The target was universal stress protein F from Gammaproteobacteria.

Target sequence: MFNHILIPVDLAHQEQLARLQESARLLIDGAGSITLLYVDPITVHKEALMTQLGEDQYAEHQREAEAQLQSLSESLEVENVTMNVVTREGSAHDQILEYASEISADAILMMASRPGLTDYFIGSTAERVVRHADCSVFVIR

Starting minibinder sequence: EKYDIYFYIVLEKIDKNTYTFPLNKKIAKVEIISDTEIKVTYDDKVYDGKYDAKTGIMTADIKDEKGNLIHLTMRDKDVKPDN

The predicted pose of the binder on its target:
């Protein structure tokens, strides 16, 4: 069984929670851990954006994202599994790969991006993660 | 209640023609039979699947213990597409 699963999440599309929960239950057998990772894409012009919105509005954005991620963690009912939540900023595939390596995840479980036209299409983020990951990658759609 | 599950899985060989992965507290075994065929053994049942030796892509439909259909699309980690 897997011992540490990294689950990158898209906070804008939480309607897929039931499929994520069912898939996670198939992969981890209690006693392990799940880390939910949100990658905030806000980094390209972070300094300019903070000047534009103000430091307080930026901090509120971060707190809101963390609160949503924590709420999702509590809704993801996988028995006897330690739940962790982590936020990062930057390119989704780079941060997913970097963080999976940092925590020595033995699997990545992720949702496909918007549906493609064929069974092979899983989205550019997932394709890049599949291409470069050093562990098993499970993509659900 | 039954529903379809779709997995895209990156696999690493445990033997020349064999992969395994854990699923629902059991081990699924994938065996390459020919340039076009795989066999998936799961929950004491055997499923026929397809293999494309050029791309390394393997597909099969299996069932879990509740009867849900699991659509597997699987790729060998070491067979990466060209950029």

All structures and outcomes here were computed predictions, not measurements.

## Variant 1: Y8F+I9Q

The binder bearing Y8F+I9Q was predicted to fall far short of the starting design, the first incumbent. On binder strand 1, Y8 had packed against target I122, V130 and V139, and I9 against target F138. The variant could not be placed reliably. Phenylalanine kept the ring, so polar glutamine beside F138 seemed the likelier cause, although neither edit was isolated.

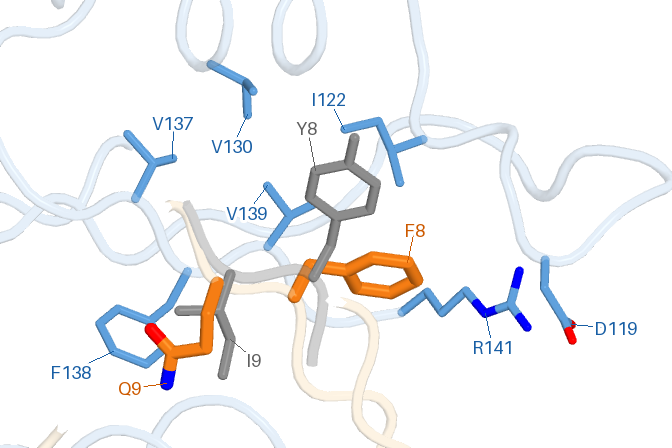
Y8F+I9Q overlaid on the incumbent's pose near target I122, V130, F138 and V139, with old side chains gray, new ones orange and target residues blue. Only one of the repeated predictions is pictured each time, with dashes for its possible hydrogen bonds; a bond that most other predictions lack is treated as absent in the text.

## Variant 2: F7E

The complex with the F7E binder was predicted to be far looser than the incumbent's. Binder F7, on strand 1, had rested against target S23, L26 and I140, and no dependable binding mode remained with glutamate. Burying a charge in this largely nonpolar patch was probably too costly.

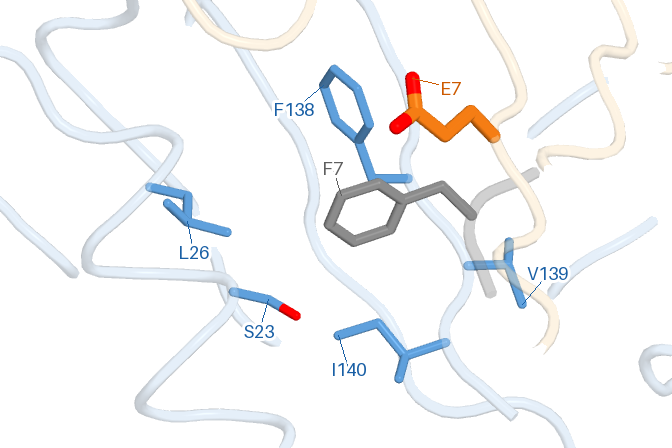
F7E beside target S23, L26 and I140.

## Variant 3: K2P+N83W

The K2P+N83W variant was predicted to bind more tightly than the incumbent. The binder's terminal N83 had only grazed target R131, whereas tryptophan lay against target E127 and V130 and made a backbone hydrogen bond to R131. Binder loop position 2 had no lasting contact before or after. The broad indole offered a plausible explanation, but proline could have helped indirectly. Both edits were carried forward.

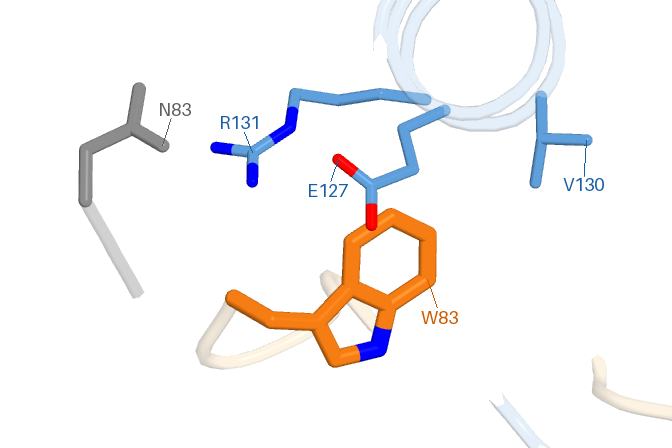
N83W near target E127, V130 and R131, with the old binder overlaid on the new pose.

## Variant 4: I9L+N24Q

In the model, I9L+N24Q looked like a worse binder than the incumbent. Leucine still met target F138 and glutamine still met target L26, but the backbone hydrogen bond between binder loop residue 24 and L26 disappeared. The binder shifted, gaining backbone bonds along strand 1 while its F7 left target S23 and L26. Either conservative edit could have been responsible.

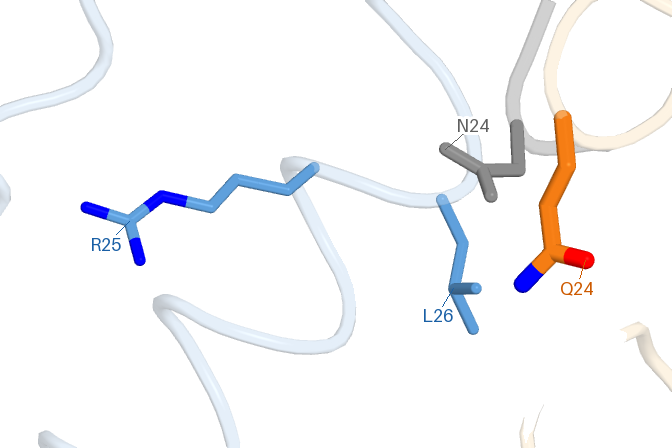
N24Q beside target R25 and L26.

## Variant 5: L23M

L23M was predicted to impair binding relative to the incumbent. On binder strand 2, methionine touched target L26 as leucine had, but binder F7 lost target I140 and binder W83 lost target E127. The longer, more flexible side chain may have altered how the binder sat.

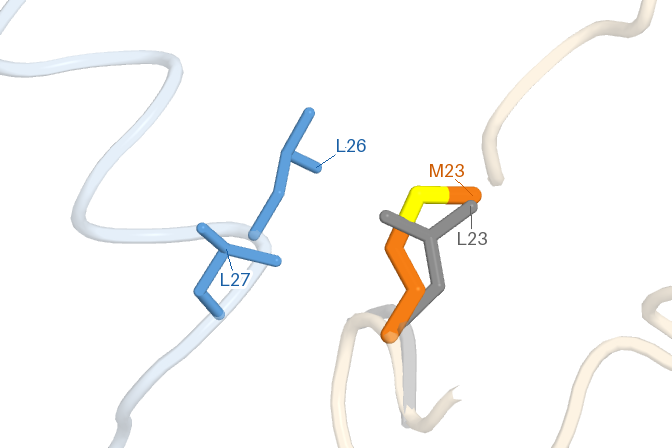
L23M beside target L26 and L27.

## Variant 6: F7Q+T73Y

The binder bearing F7Q+T73Y greatly underperformed the incumbent in the predictions. Binder F7 had contacted target S23, L26, F138 and I140, while T73, on binder strand 7, had no stable partner. No convincing complex emerged. Alongside F7E, this suggested that even an uncharged polar residue could not replace the ring, though T73Y may have contributed.

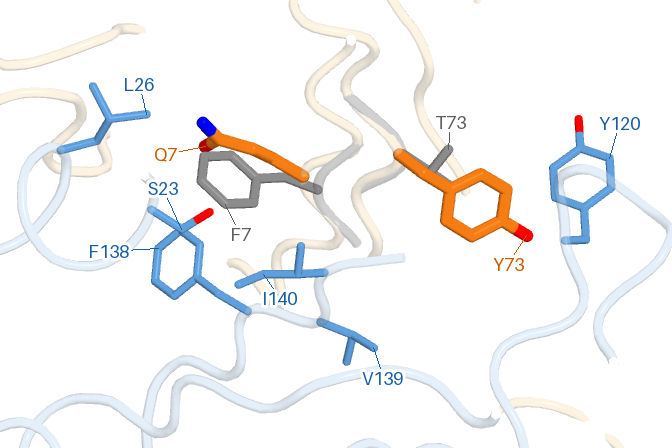
F7Q+T73Y overlaid on the incumbent's pose, with target L26, Y120, F138 and I140.

## Variant 7: I9R

The complex with the I9R binder was computed to be far looser than the incumbent's. Isoleucine had supplied a compact hydrophobic surface for target F138, and with arginine the binder had no well-defined placement. A long, charged side chain apparently suited this site poorly, supporting the earlier suspicion about I9Q.

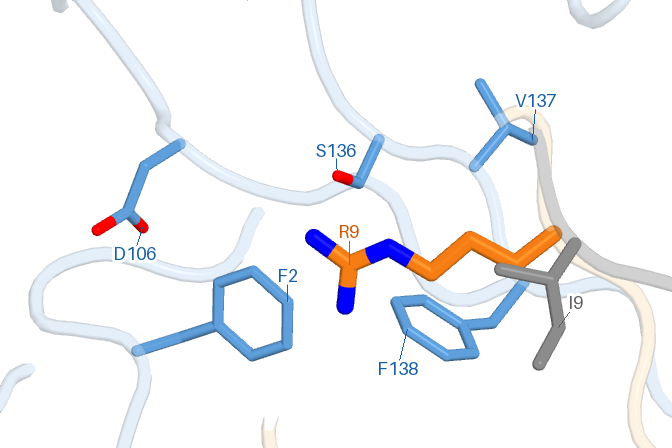
I9R overlaid on the incumbent's pose near target F2, S136 and F138.

## Variant 8: I5V+R75N

The I5V+R75N variant was expected to bind less tightly than the incumbent. On binder strand 1, I5 had brushed target R19, E22 and L26. On strand 7, R75 had packed against target V130 and hydrogen-bonded to its backbone. Neither replacement held a contact, probably for lack of reach, and binder Y8 also lost its packing against target I122 and V139.

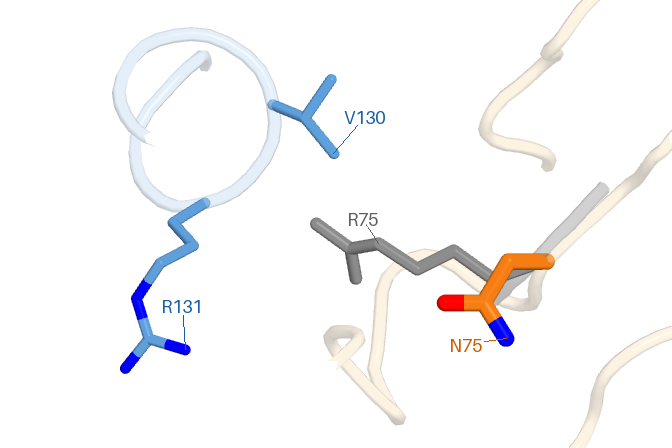
R75N beside target V130 and R131.

## Variant 9: Y6W+N24H

As modelled, Y6W+N24H looked like a worse binder than the incumbent. Tryptophan on binder strand 1 kept the packing against target R141, and histidine kept both packing and backbone bonding with target L26. Elsewhere, backbone hydrogen bonds were lost from binder D4 to target R19 and from binder V10 to target V137. The bulkier rings may have disturbed the strand's fit.

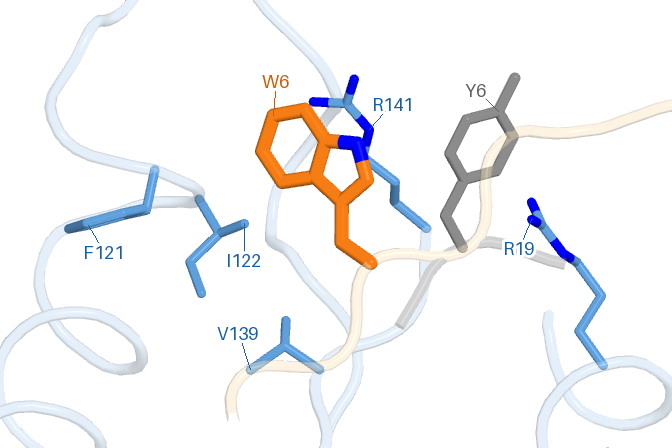
Y6W near target I122, V139 and R141.

## Variant 10: I5Y+W83N

I5Y+W83N was predicted to improve binding over the incumbent. Where binder I5 had only skimmed the target helix, tyrosine packed against target L26 and I140. Restoring binder N83 gave up the tryptophan's contacts, leaving a light touch on target R131.

The binder also shifted. Its D4 gained a backbone bond with target R141, and its Y6 reached target I122 and the D119 backbone, while its F7 left target S23 and L26. Y5 seemed to take over part of F7's role, although its effect was not isolated. Both edits were carried forward.

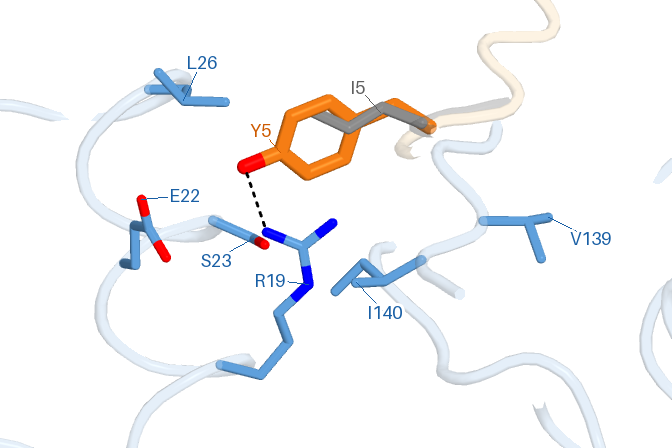
I5Y near target R19, L26 and I140, with the old binder overlaid on the new pose.

## Variant 11: L23V+R75V

The binder bearing L23V+R75V was predicted to underperform the incumbent by a wide margin. Binder L23 had made only glancing contact with target L26 and L27, and binder R75 had hydrogen-bonded to the backbone of target A133. No reliable arrangement was found for the variant. Valine's side chain could not donate that bond, but shortening residue 23 might also have mattered.

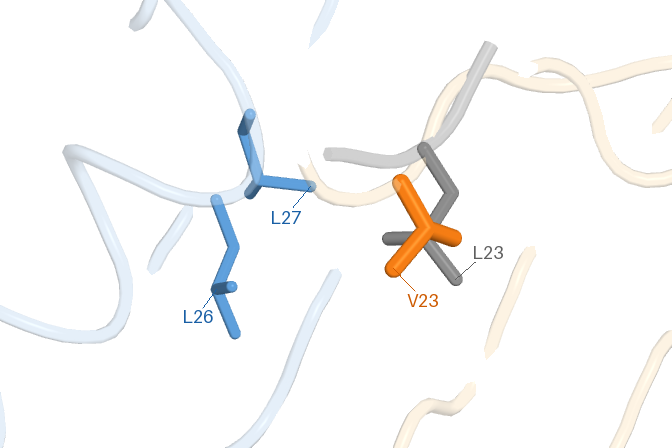
L23V beside target L26 and L27.

## Variant 12: Y3L+N24Y

The complex with the Y3L+N24Y binder was modelled as looser than the incumbent's. Binder loop residue 3 switched from target Y120 to R19. Binder Y24 packed against target L26 and L27 and hydrogen-bonded to S23, but lacked asparagine's backbone bond with L26. Although binder K25 gained such a bond, binder D4 lost its own with target R141, and binder Y5 left L26. The new contacts apparently did not repay those losses.

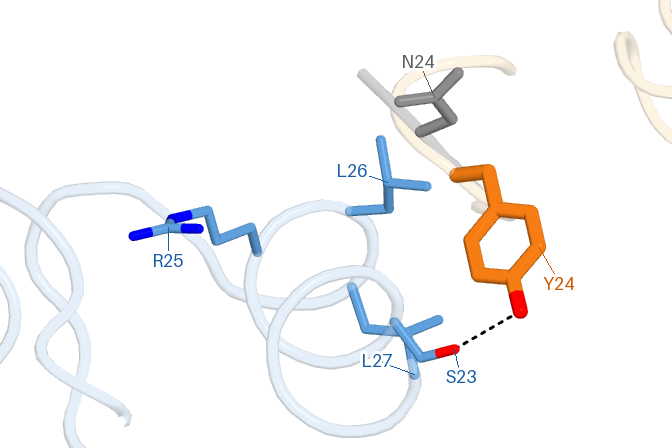
N24Y beside target S23, L26 and L27.

## Variant 13: D4A

The D4A variant was computed to bind less tightly than the incumbent. This binder loop position kept its backbone hydrogen bond with target R141, so the contacts did not explain the result. Aspartate's charge may have been useful near target R19 and R141.

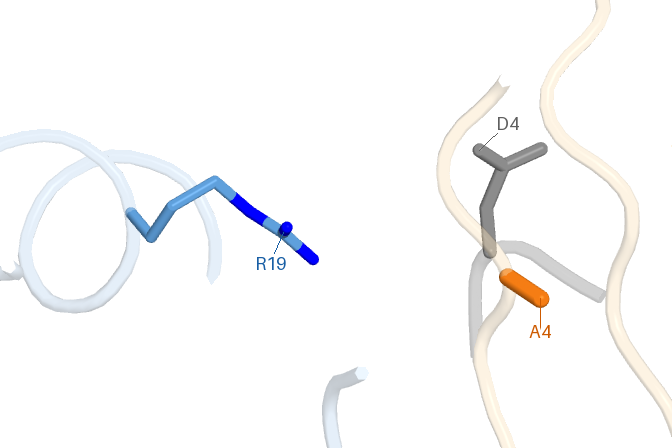
D4A beside target R19.

## Variant 14: V10L

In the prediction, V10L looked like a better binder than the incumbent. On binder strand 1, valine had packed against target C135 and made a backbone hydrogen bond to S136. Leucine kept both and also contacted target D134, plausibly through its extra length. Binder Y5 gained a hydrogen bond to target S23, while binder Y6 and R75 lost theirs to target D119 and A133, respectively. The edit was carried forward.

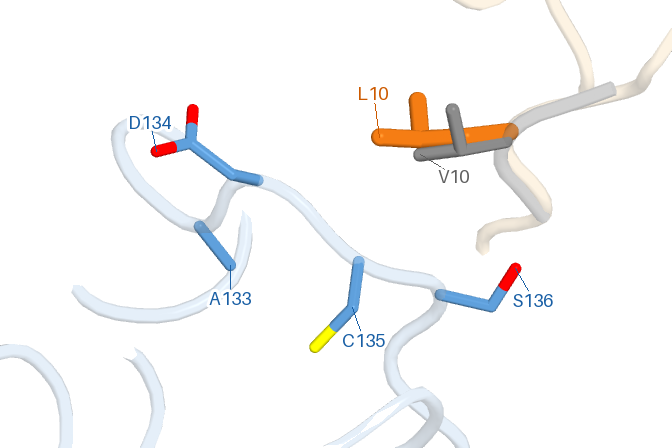
V10L beside target D134, C135 and S136.

## Variant 15: Y6R+K25E

Y6R+K25E was predicted to impair binding severely relative to the incumbent. Binder Y6 had packed against target I122. Arginine kept the backbone pairing with target V139 and bonded to the D119 backbone, but brought positive charge close to target R141. In a binder loop, K25E replaced a salt bridge to target D29 with neighbouring negative charges. Repulsion at either or both sites was a likely cause.

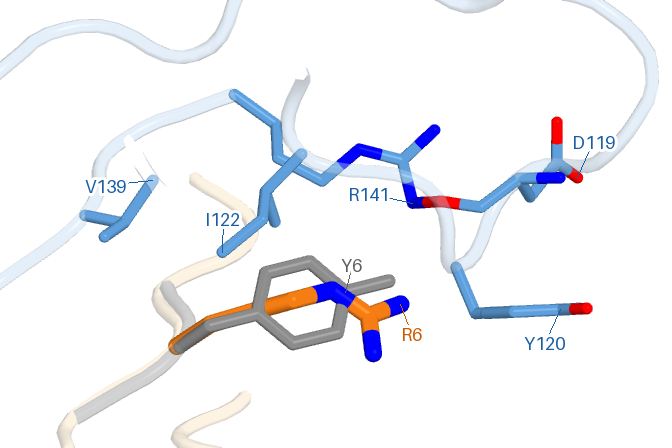
Y6R near target D119, I122, V139 and R141.

## Variant 16: Y3E+Y5G

The binder bearing Y3E+Y5G was predicted to underperform the incumbent. Binder Y3 had scarcely met target R141, and glutamate there sat near the like charge of target E22. Glycine removed binder Y5's hydrogen bonds to target R19 and S23 and its packing against R19, L26 and I140, leaving only faint contacts. Both edits plausibly carried a cost.

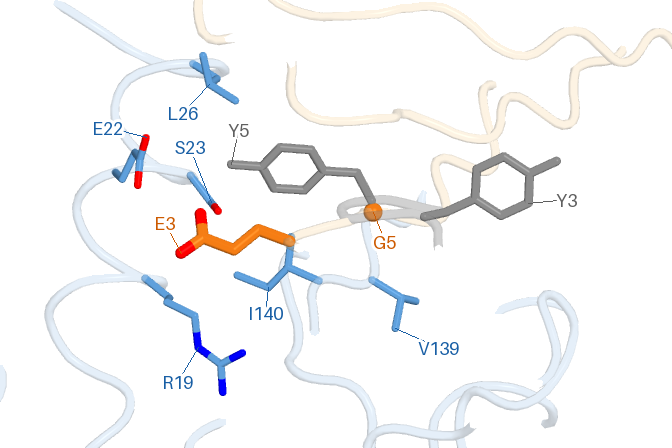
Y3E+Y5G near target R19, E22, S23, L26 and I140.

## What the predictions favored

The best design carried K2P+I5Y+V10L, with position 83 back at asparagine. It had a confidently modelled interface and was predicted to bind far better than the start.

Final sequence: EPYDYYFYILLEKIDKNTYTFPLNKKIAKVEIISDTEIKVTYDDKVYDGKYDAKTGIMTADIKDEKGNLIHLTMRDKDVKPDN

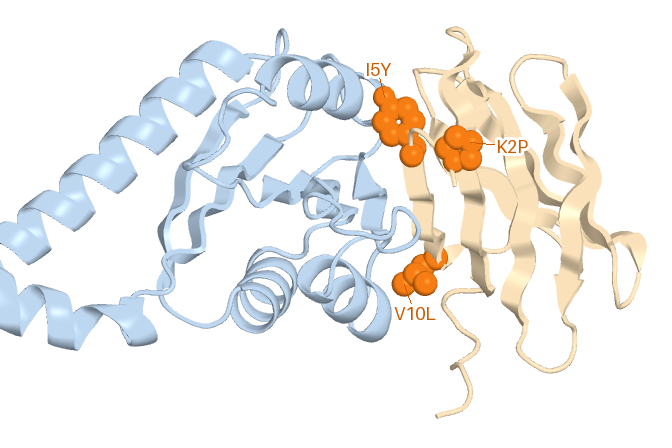
The final complex, with the target pale blue, the binder pale orange and side chains that differ from the start as orange spheres.

The predictions favored a binder strand paired with the target backbone, through binder D4, Y6 and Y8 to target R141, V139 and V137. Along it, they favored a tyrosine at position 5 that could both pack and hydrogen-bond, aromatic Y6 and Y8 against target I122, hydrophobic F7 and I9 against target F138, and leucine over valine at position 10. Around the strand, the preferred binder kept an acidic residue at 4, P22 against target M1 and F2, N24 bonded to target L26, and positive K25 and K66 opposite target D29 and E22.

The predictions disfavored charged or polar residues at binder positions 7 and 9, and like charges beside target E22, D29 or R141. Every variant replacing binder L23, N24 or R75 also fared worse, though much of this evidence came from paired edits.